Student: The target is a bacterial core-binding (CB) domain-containing protein: MESGNATIEPKPQKLLDRVRSAIRLRHYSPRTEEAYVGWIRRFVFFHHKRHPTEMGDAEVRQFLSDLAEKQSVSASTQNQALNALVFLYREVLQLPLGKMEPFVRAKRPKNLPLC

The starting antibody Fv is: VH: DVQLQESGPSLVKPSQTLSLTCSVTGDSITSNLWSWIRKFPGNRLEYMGYVHSDGNTKYNPSLKSRISITRDTSKNQYYLDLNSVTTEDTATYYCANRPGFYWGQGTLVTVSA VL: DIVLTQSPATLSVTPGNSVSLSCRASQSVYDELHWYQQKSHESPRLLIKYEDELASGIPSRFSGSGSGTDFTLSINSVETEDFGMYFCQQFLNGQFTFGGGTKLEIK

In silico complex, binder last:
């Protein structure tokens, strides 16, 4: 055998390397790369390291709703997370997300809240 | 637990359309991927196609002119139609689900005159 | 299309011995390589998912490994219930393909 056995990397890292390669192929900025990788990492860990090809619209909705409800992120932050996940499913996995059921939207902090 | 069960005719004449039903319990067919796979005599497996949670389909290019996969979300069923069959379409047909990797029991369909 | 080539086509083994089955992909796949067992008159049974993750309920004598295009299913101390067909399967870019299979039979 010319080389030894391959070193097995943790599952999230192999996925994230695939994501980085897709981003770099499209010549996105390093800042965009780190933002998308960060959001995809958080999504995967939120779902207990389940592989994204086993997940879909429901799991994305759950994560985005958690950002708004439990972590109180801004609307722009929630949209950044959504954009990263849309990129993951459309461009990296080629399993585009469908039309999603409603999820809890983050509120804009400048407006008076409406119930 | 997700369970899948194929149903349909076991004998189909050449040139006719092979139509099968997969009945799903334990999960909604509006989530994830729902596919058809067949096993030929001689143990070769061929992936035929799937319907995605958004209702879009993707087919094996070798079958794309003959295959249609549809679904009825109110019955939680999805369907295979394979047109213009020949004896080379004789196989065991499975429905399968892609998270959880669940398979139906399979149904043998023989194409003969 | 990604082609999966399995070797050997048939492997004869005495129970108690260990074996390795090979699956080679025509291009690098990420971790989207899975292994199934199929016995006569049964549906395929998932053994290994994502190259090295043991599926629920599968005995630890099964293990998987791989590096890009070359993947191995190992069975340590083959038991009589292990005889049957073994398939690798990939799901890169939304396309399922299967290898041609390896038949594991009693020597």
């Amino acid at each position: 055998m010319e080389s030894g056995n391959a070193t097995i990397e943790p599952k999230p890292q192999k996925l994230l390397d695939r994501v980085r390669s897709a981003i770099r192929l499209r010549h996105y900025s390093p800042r965009t790369e780190e933002a998308y990788v960060g959001w995809i990492r958080r999504f995967v860990f939120f779902h207990h390291k389940r592989h994204p090809t086993e997940m879909g619209d429901a799991e994305v909705r759950q994560f985005l709703s958690d950002l708004a409800e439990k972590q109180s992120v801004s609307a722009s932050t929630q949209n950044q997370a959504l954009n990263a996940l849309v990129f993951l499913y459309r461009e990296v996995l080629q399993l585009p997300l469908g039309k999603m059921e409603p999820f809890v939207r983050a509120k804009r902090p400048k407006n008076l809240p409406l119930c | 637990d997700v369970q899948l069960q194929e149903s349909g005719p076991s004998l189909v004449k050449p040139s006719q359309t092979l139509s099968l039903t997969c009945s799903v319990t334990g999960d909604s067919i509006t989530s994830n991927l729902w596919s058809w796979i067949r096993k030929f005599p001689g143990n070769r497996l061929e992936y035929m196609g799937y319907v995605h949670s958004d209702g879009n389909t993707k087919y094996n290019p070798s079958l794309k002119s003959r295959i249609s996969i549809t679904r009825d979300t109110s019955k939680n069923q999805y369907y295979l139609d394979l047109n213009s069959v020949t004896t080379e379409d004789t196989a065991t047909y499975y429905c399968a689900n892609r998270p959880g990797f669940y398979w139906g029991q399979g149904t043998l369909v023989t194409v003969s005159a | 299309d990604i082609v999966l080539t399995q070797s050997p086509a048939t492997l004869s083994v005495t129970p108690g011995n260990s074996v390795s089955l090979s699956c080679r992909a025509s291009q690098s796949v990420y971790d989207e390589l899975h292994w199934y067992q199929q016995k006569s008159h049964e549906s395929p049974r998932l053994l290994i998912k994502y190259e090295d993750e043991l599926a629920s309920g599968i005995p630890s004598r099964f293990s998987g490994s791989g590096s890009g295009t070359d993947f191995t299913l190992s069975i340590n101390s083959v038991e009589t219930e292990d005889f049957g067909m073994y398939f690798c399967q990939q799901f890169l870019n939304g396309q399922f393909t299967f290898g041609g299979g390896t038949k594991l039979e009693i020597k």

Where do they meet?

Tutor: Target K11, R18, H51, T53 and E54 form a polar patch, beside a more hydrophobic stretch from L93 to G98. Numbering runs sequentially along each chain. None of these binders has been made or tested; structures and outcomes alike are predictions.

Student: Gain, loss or no change from light-chain Y30F/K49I/Y50L?

Tutor: A large predicted loss, with no reliable pose. Originally, Y30 rests against target R18, framework K49 pairs with target E54, and Y50 hydrogen-bonds to target T53 and E54. The hydrophobic replacements cannot supply those polar bonds, which may explain it.

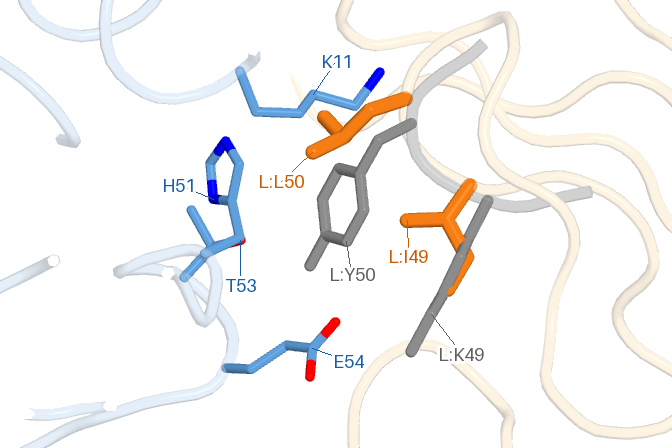
Light-chain Y50L/K49I overlaid on the earlier pose near target K11, H51, T53 and E54, with old side chains gray, new ones orange and target residues blue. These views use one predicted model apiece and draw its polar contacts as dashes; the discussion ignores those that don't recur across predictions.

Student: Does light-chain E32G/Y50F improve affinity over the starting design?

Tutor: No, predicted affinity is poorer, and the pose is uncertain. Glycine forfeits E32's salt bridge to target R18, and phenylalanine lacks Y50's hydrogen-bonding hydroxyl. Either could matter.

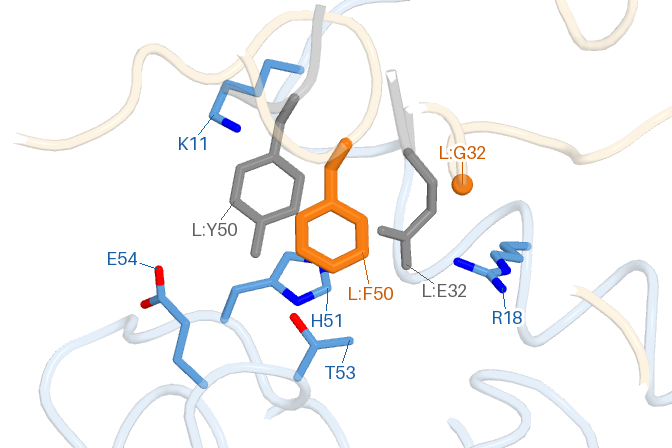
Light-chain Y50F/E32G near target R18, T53 and E54.

Student: Tell me if heavy-chain N32R/L33R compromises binding.

Tutor: It doesn't; it strengthens predicted binding and becomes the working design. Both CDR-H1 positions previously just grazed the target. R32 pairs with target E59, though near positive R50, while R33 lies against target L95 and hydrogen-bonds to its backbone. Arginine's reach seems to help, even as light-chain Y50 loses some contacts.

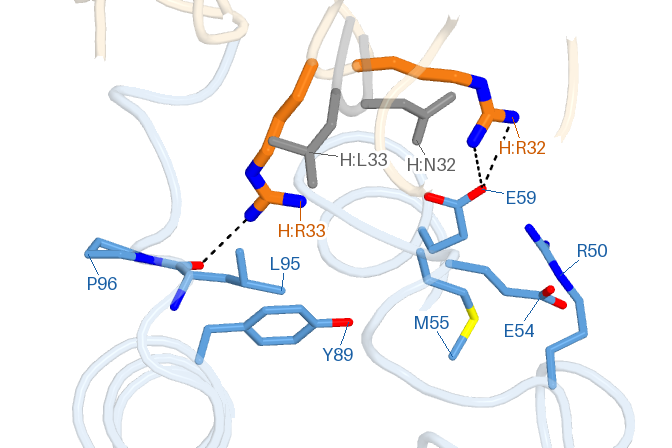
Heavy-chain L33R/N32R near target R50, E59 and L95.

Student: Should heavy-chain R33L/S53D be avoided?

Tutor: Yes, predicted binding drops sharply, leaving no dependable pose. Leucine cannot make R33's hydrogen bond. S53 hydrogen-bonds to target D57, which would probably repel an aspartate.

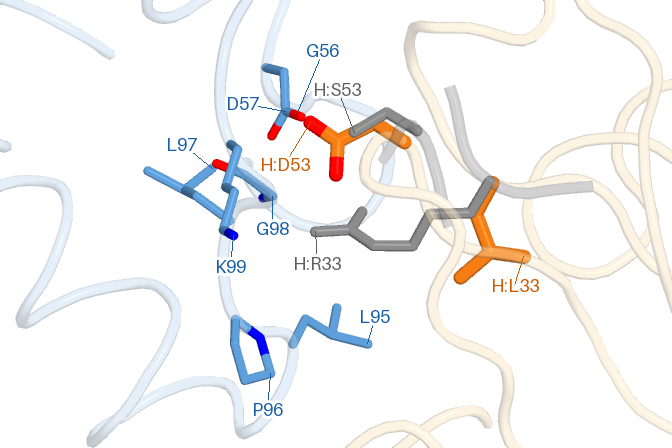
Heavy-chain R33L/S53D overlaid on the earlier pose near target D57 and L95.

Student: How does light-chain Y30I/F91R change binding?

Tutor: It erodes predicted binding. I30 hardly reaches target R18, where tyrosine packed. R91 trades phenylalanine's contact with target T53 for packing on L95 and a bond to L93's backbone. Meanwhile, light-chain E32 and heavy-chain R32 lose their salt bridges, perhaps outweighing that gain.

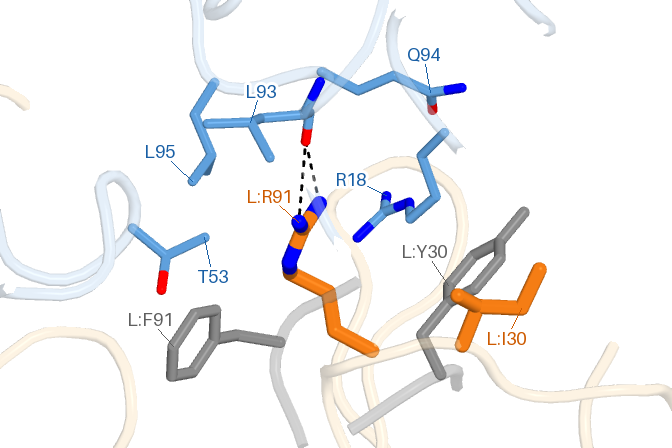
Light-chain F91R/Y30I near target R18, T53, L93 and L95.

Student: Is heavy-chain R33H/P99N/F101M with light-chain Y50W a poorer binder than the working design?

Tutor: Yes, a far poorer one in the prediction, with no trustworthy pose. The mutations replace R33 at target L95, both CDR-H3 residues lying against target E54, and Y50 at target T53. Their effects cannot be separated.

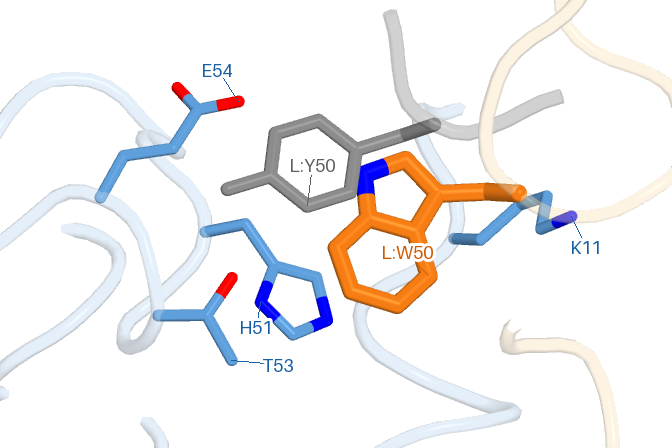
Light-chain Y50W near target K11, H51, T53 and E54.

Student: Gain or loss from heavy-chain S31R with light-chain D31L/F91P?

Tutor: A large predicted loss, and no pose is convincing. S31 and D31 only brush the target, so contacts explain little. Leucine does remove a negative charge near target K11 and K14, and proline may distort CDR-L3 where F91 meets target T53.

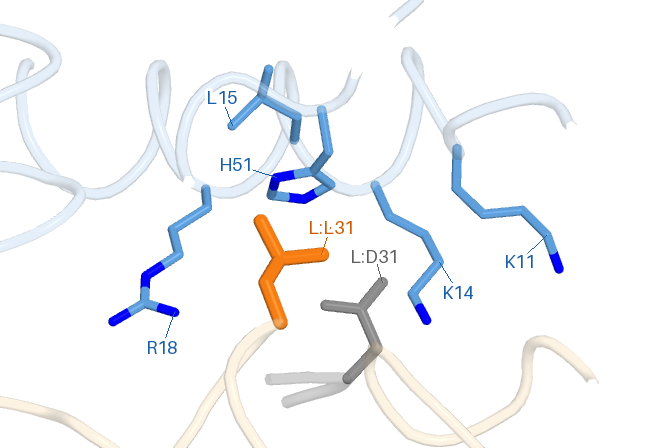
Light-chain D31L near target K11, K14 and H51.

Student: Does heavy-chain H52L/K58R/G100P with light-chain F91L give better affinity?

Tutor: Yes, predicted affinity improves, making this the working design. P100 gains contact with target E54 as heavy-chain P99 and F101 lose it. L91 still meets target T53, and light-chain F96 now reaches target L95. However, L52 gives up histidine's bond to target P96's backbone, and R58 merely skims target Q94. Proline may stiffen CDR-H3, but no mutation earns individual credit.

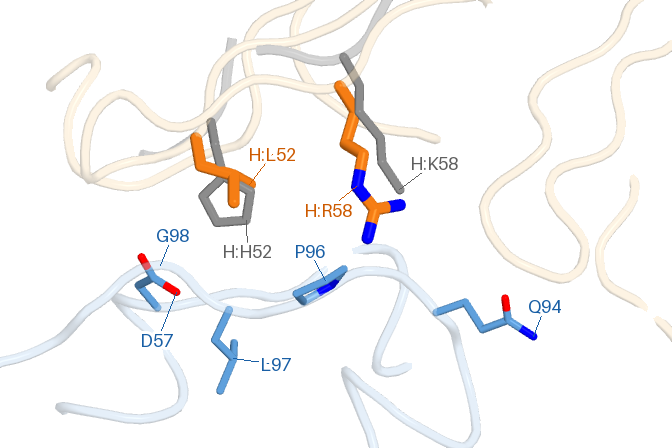
Heavy-chain H52L/K58R near target Q94, P96 and L97.

Student: Does heavy-chain D54G/P99S with light-chain L91F compromise binding?

Tutor: Yes, predicted binding weakens. D54 lies along target G98 and K99, hydrogen-bonding to K99's backbone; glycine loses that hold. Position 99 stays in light contact, and F91 shifts from target T53 to L95. Heavy-chain R33 also exchanges backbone bonds to target M55 and L95 for one to T53, a possible further cost.

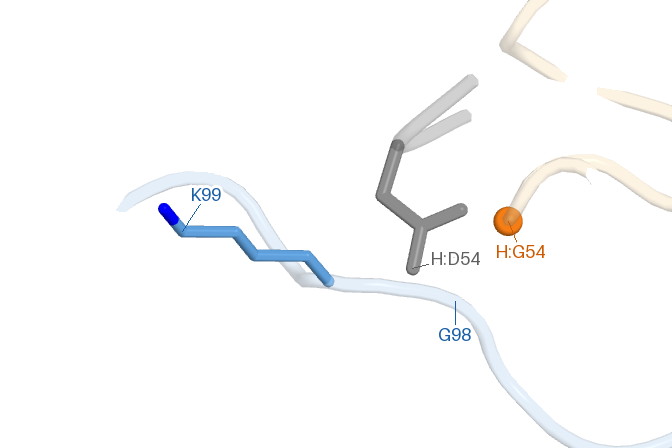
Heavy-chain D54G near target G98 and K99.

Student: Should heavy-chain L52F/P100G with light-chain E32L/L91F be avoided?

Tutor: Yes, predicted binding falls steeply, and the placement is unresolved. E32L removes the charge pairing with target R18, and P100G removes the ring against target E54. Both phenylalanines add bulk, with unknown effect.

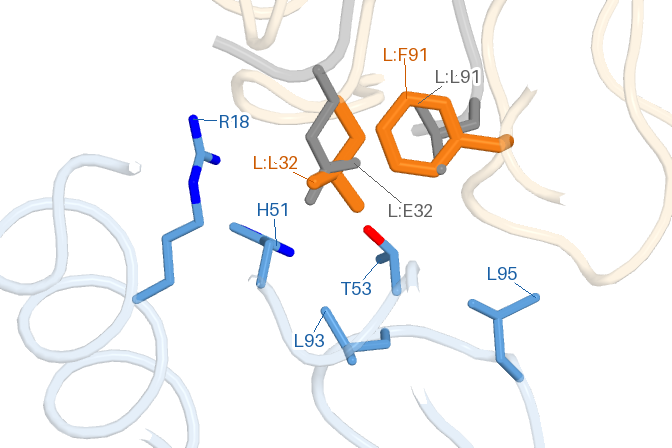
Light-chain E32L/L91F near target R18, H51 and T53.

Student: Briefly, what does heavy-chain L52Y/P99N with light-chain K49Y do?

Tutor: It badly erodes predicted binding, with no credible pose. L52 and P99 make only glancing contacts, so the clearest suspect is losing K49's salt bridge to target E54. Y52 might also crowd the target loop around P96.

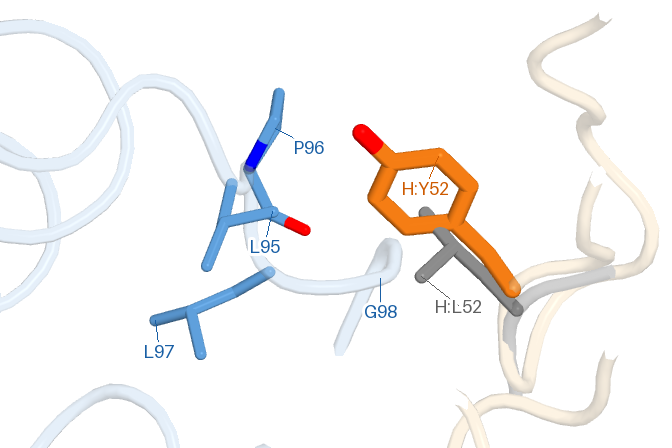
Heavy-chain L52Y overlaid on the earlier pose near target P96, L97 and G98.

Student: Is heavy-chain S31T/D54G with light-chain E32R/Y50W a poorer binder?

Tutor: Yes, it is predicted to be much poorer, and its pose is unsettled. E32R would confront target R18 with a like charge, while D54G and Y50W remove the groups bonding to target K99 and T53. S31 has little contact to lose.

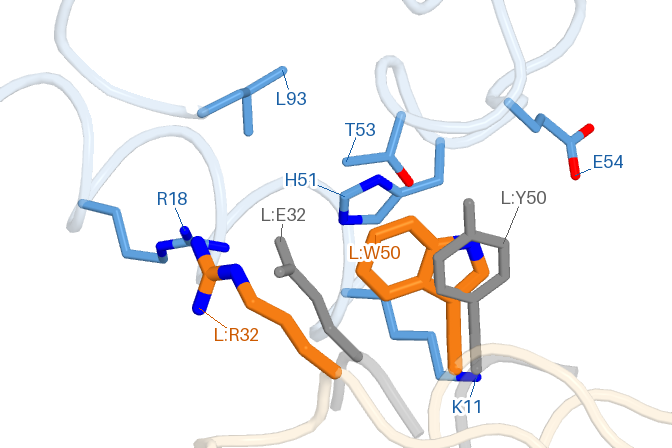
Light-chain Y50W/E32R overlaid on the earlier pose near target R18, H51 and T53.

Student: Gain, loss or no change from heavy-chain R98L with light-chain L92V/Q95K?

Tutor: A predicted gain, so it becomes the working design. R98 bonded to target E54's backbone but sat near target R50; L98 lightly touches target T53 and L95. Heavy-chain R32 also leaves R50, giving up target E59. Relieved repulsion is a plausible reason, alongside new contacts from heavy-chain F101 to target E54 and light-chain E32 to target H51. Positions 92 and 95 have little or no contact, before or after.

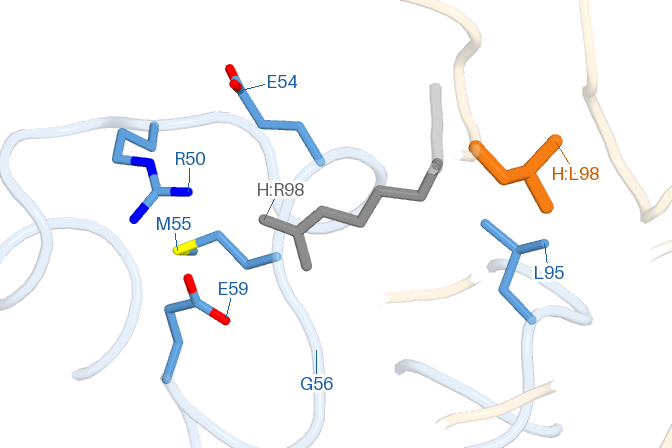
Heavy-chain R98L near target R50, E54 and L95.

Student: Does heavy-chain P99I with light-chain Y50V/G94A improve affinity?

Tutor: No, predicted affinity is far poorer. V50 keeps the backbone bond to target K11 but loses tyrosine's bonds to target T53 and E54. I99 also loses E54, while position 94 stays peripheral. The weakened grip on T53 and E54 is the likely cost.

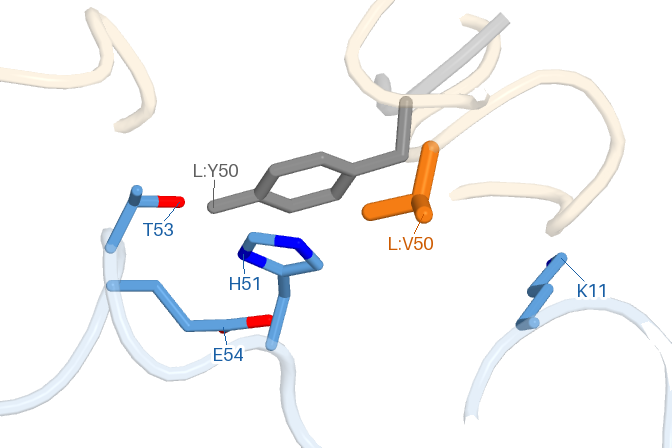
Light-chain Y50V near target K11, H51, T53 and E54.

Student: Tell me if light-chain Y30D/L91Y compromises binding.

Tutor: Yes, predicted binding suffers, although D30 replaces ring packing with a salt bridge to target R18. Y91, like leucine, meets target L95, but heavy-chain R33's bond to that backbone disappears, as does light-chain E32's to target H51. New polar contacts apparently don't compensate.

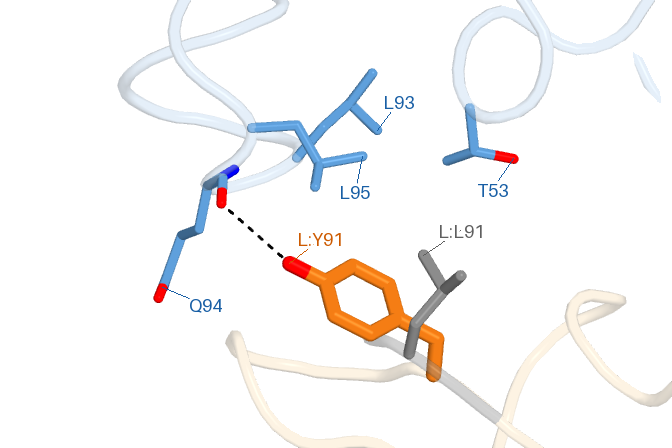
Light-chain L91Y near target T53, L93 and L95.

Student: Should light-chain D31L/V92S be avoided?

Tutor: Yes, predicted binding drops heavily. Position 31 moves from target K11 to R18 and L93, while S92 stays marginal. Light-chain E32 and K49 both lose their salt bridges, suggesting that the polar patch slips out of register.

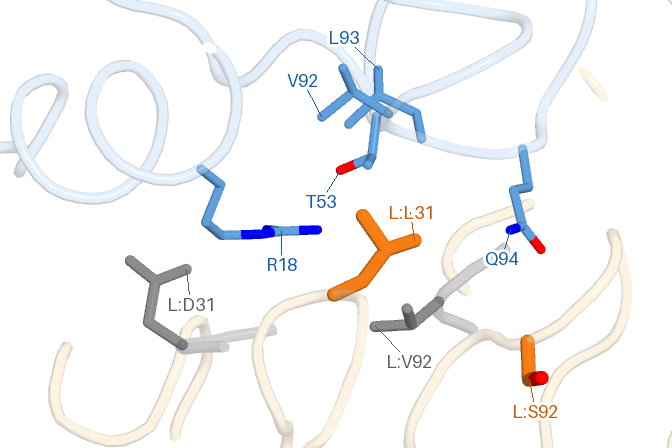
Light-chain D31L/V92S near target R18, L93 and Q94, with the old binder overlaid on the new pose.

Student: Which design is best overall?

Tutor: The one carrying heavy-chain N32R/L33R/H52L/K58R/R98L/G100P and light-chain F91L/L92V/Q95K. It has a confidently modelled interface and is predicted to bind far better than the start: VH: DVQLQESGPSLVKPSQTLSLTCSVTGDSITSRRWSWIRKFPGNRLEYMGYVLSDGNTRYNPSLKSRISITRDTSKNQYYLDLNSVTTEDTATYYCANLPPFYWGQGTLVTVSA VL: DIVLTQSPATLSVTPGNSVSLSCRASQSVYDELHWYQQKSHESPRLLIKYEDELASGIPSRFSGSGSGTDFTLSINSVETEDFGMYFCQQLVNGKFTFGGGTKLEIK

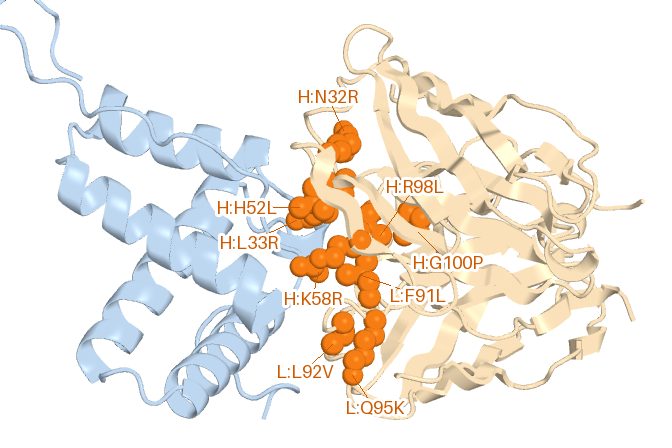
The final complex, with the target pale blue, the binder pale orange and side chains differing from the start as orange spheres.

Student: What does this target want from a binder?

Tutor: The predictions favor complementary charges on the light chain: E32 for target R18, K49 for target E54, and acidic D52 and E53 for target K11. They also favor light-chain Y50, whose ring and hydroxyl suit target H51, T53 and E54, with Y30 against R18, D31 beside K11 and a compact leucine at 91 against L95.

On the heavy chain, they favor long, hydrogen-bonding R33 for the backbone of target T53, M55 and L95, and small polar S53 and D54 for target D57 and K99. P99 and F101 cover target E54, and position 98 appears better uncharged.

Avoid placing like charges near target R18, R50 or D57, or trading the polar anchors for hydrophobic side chains. Since every mutant combines mutations, each single-position preference remains an inference.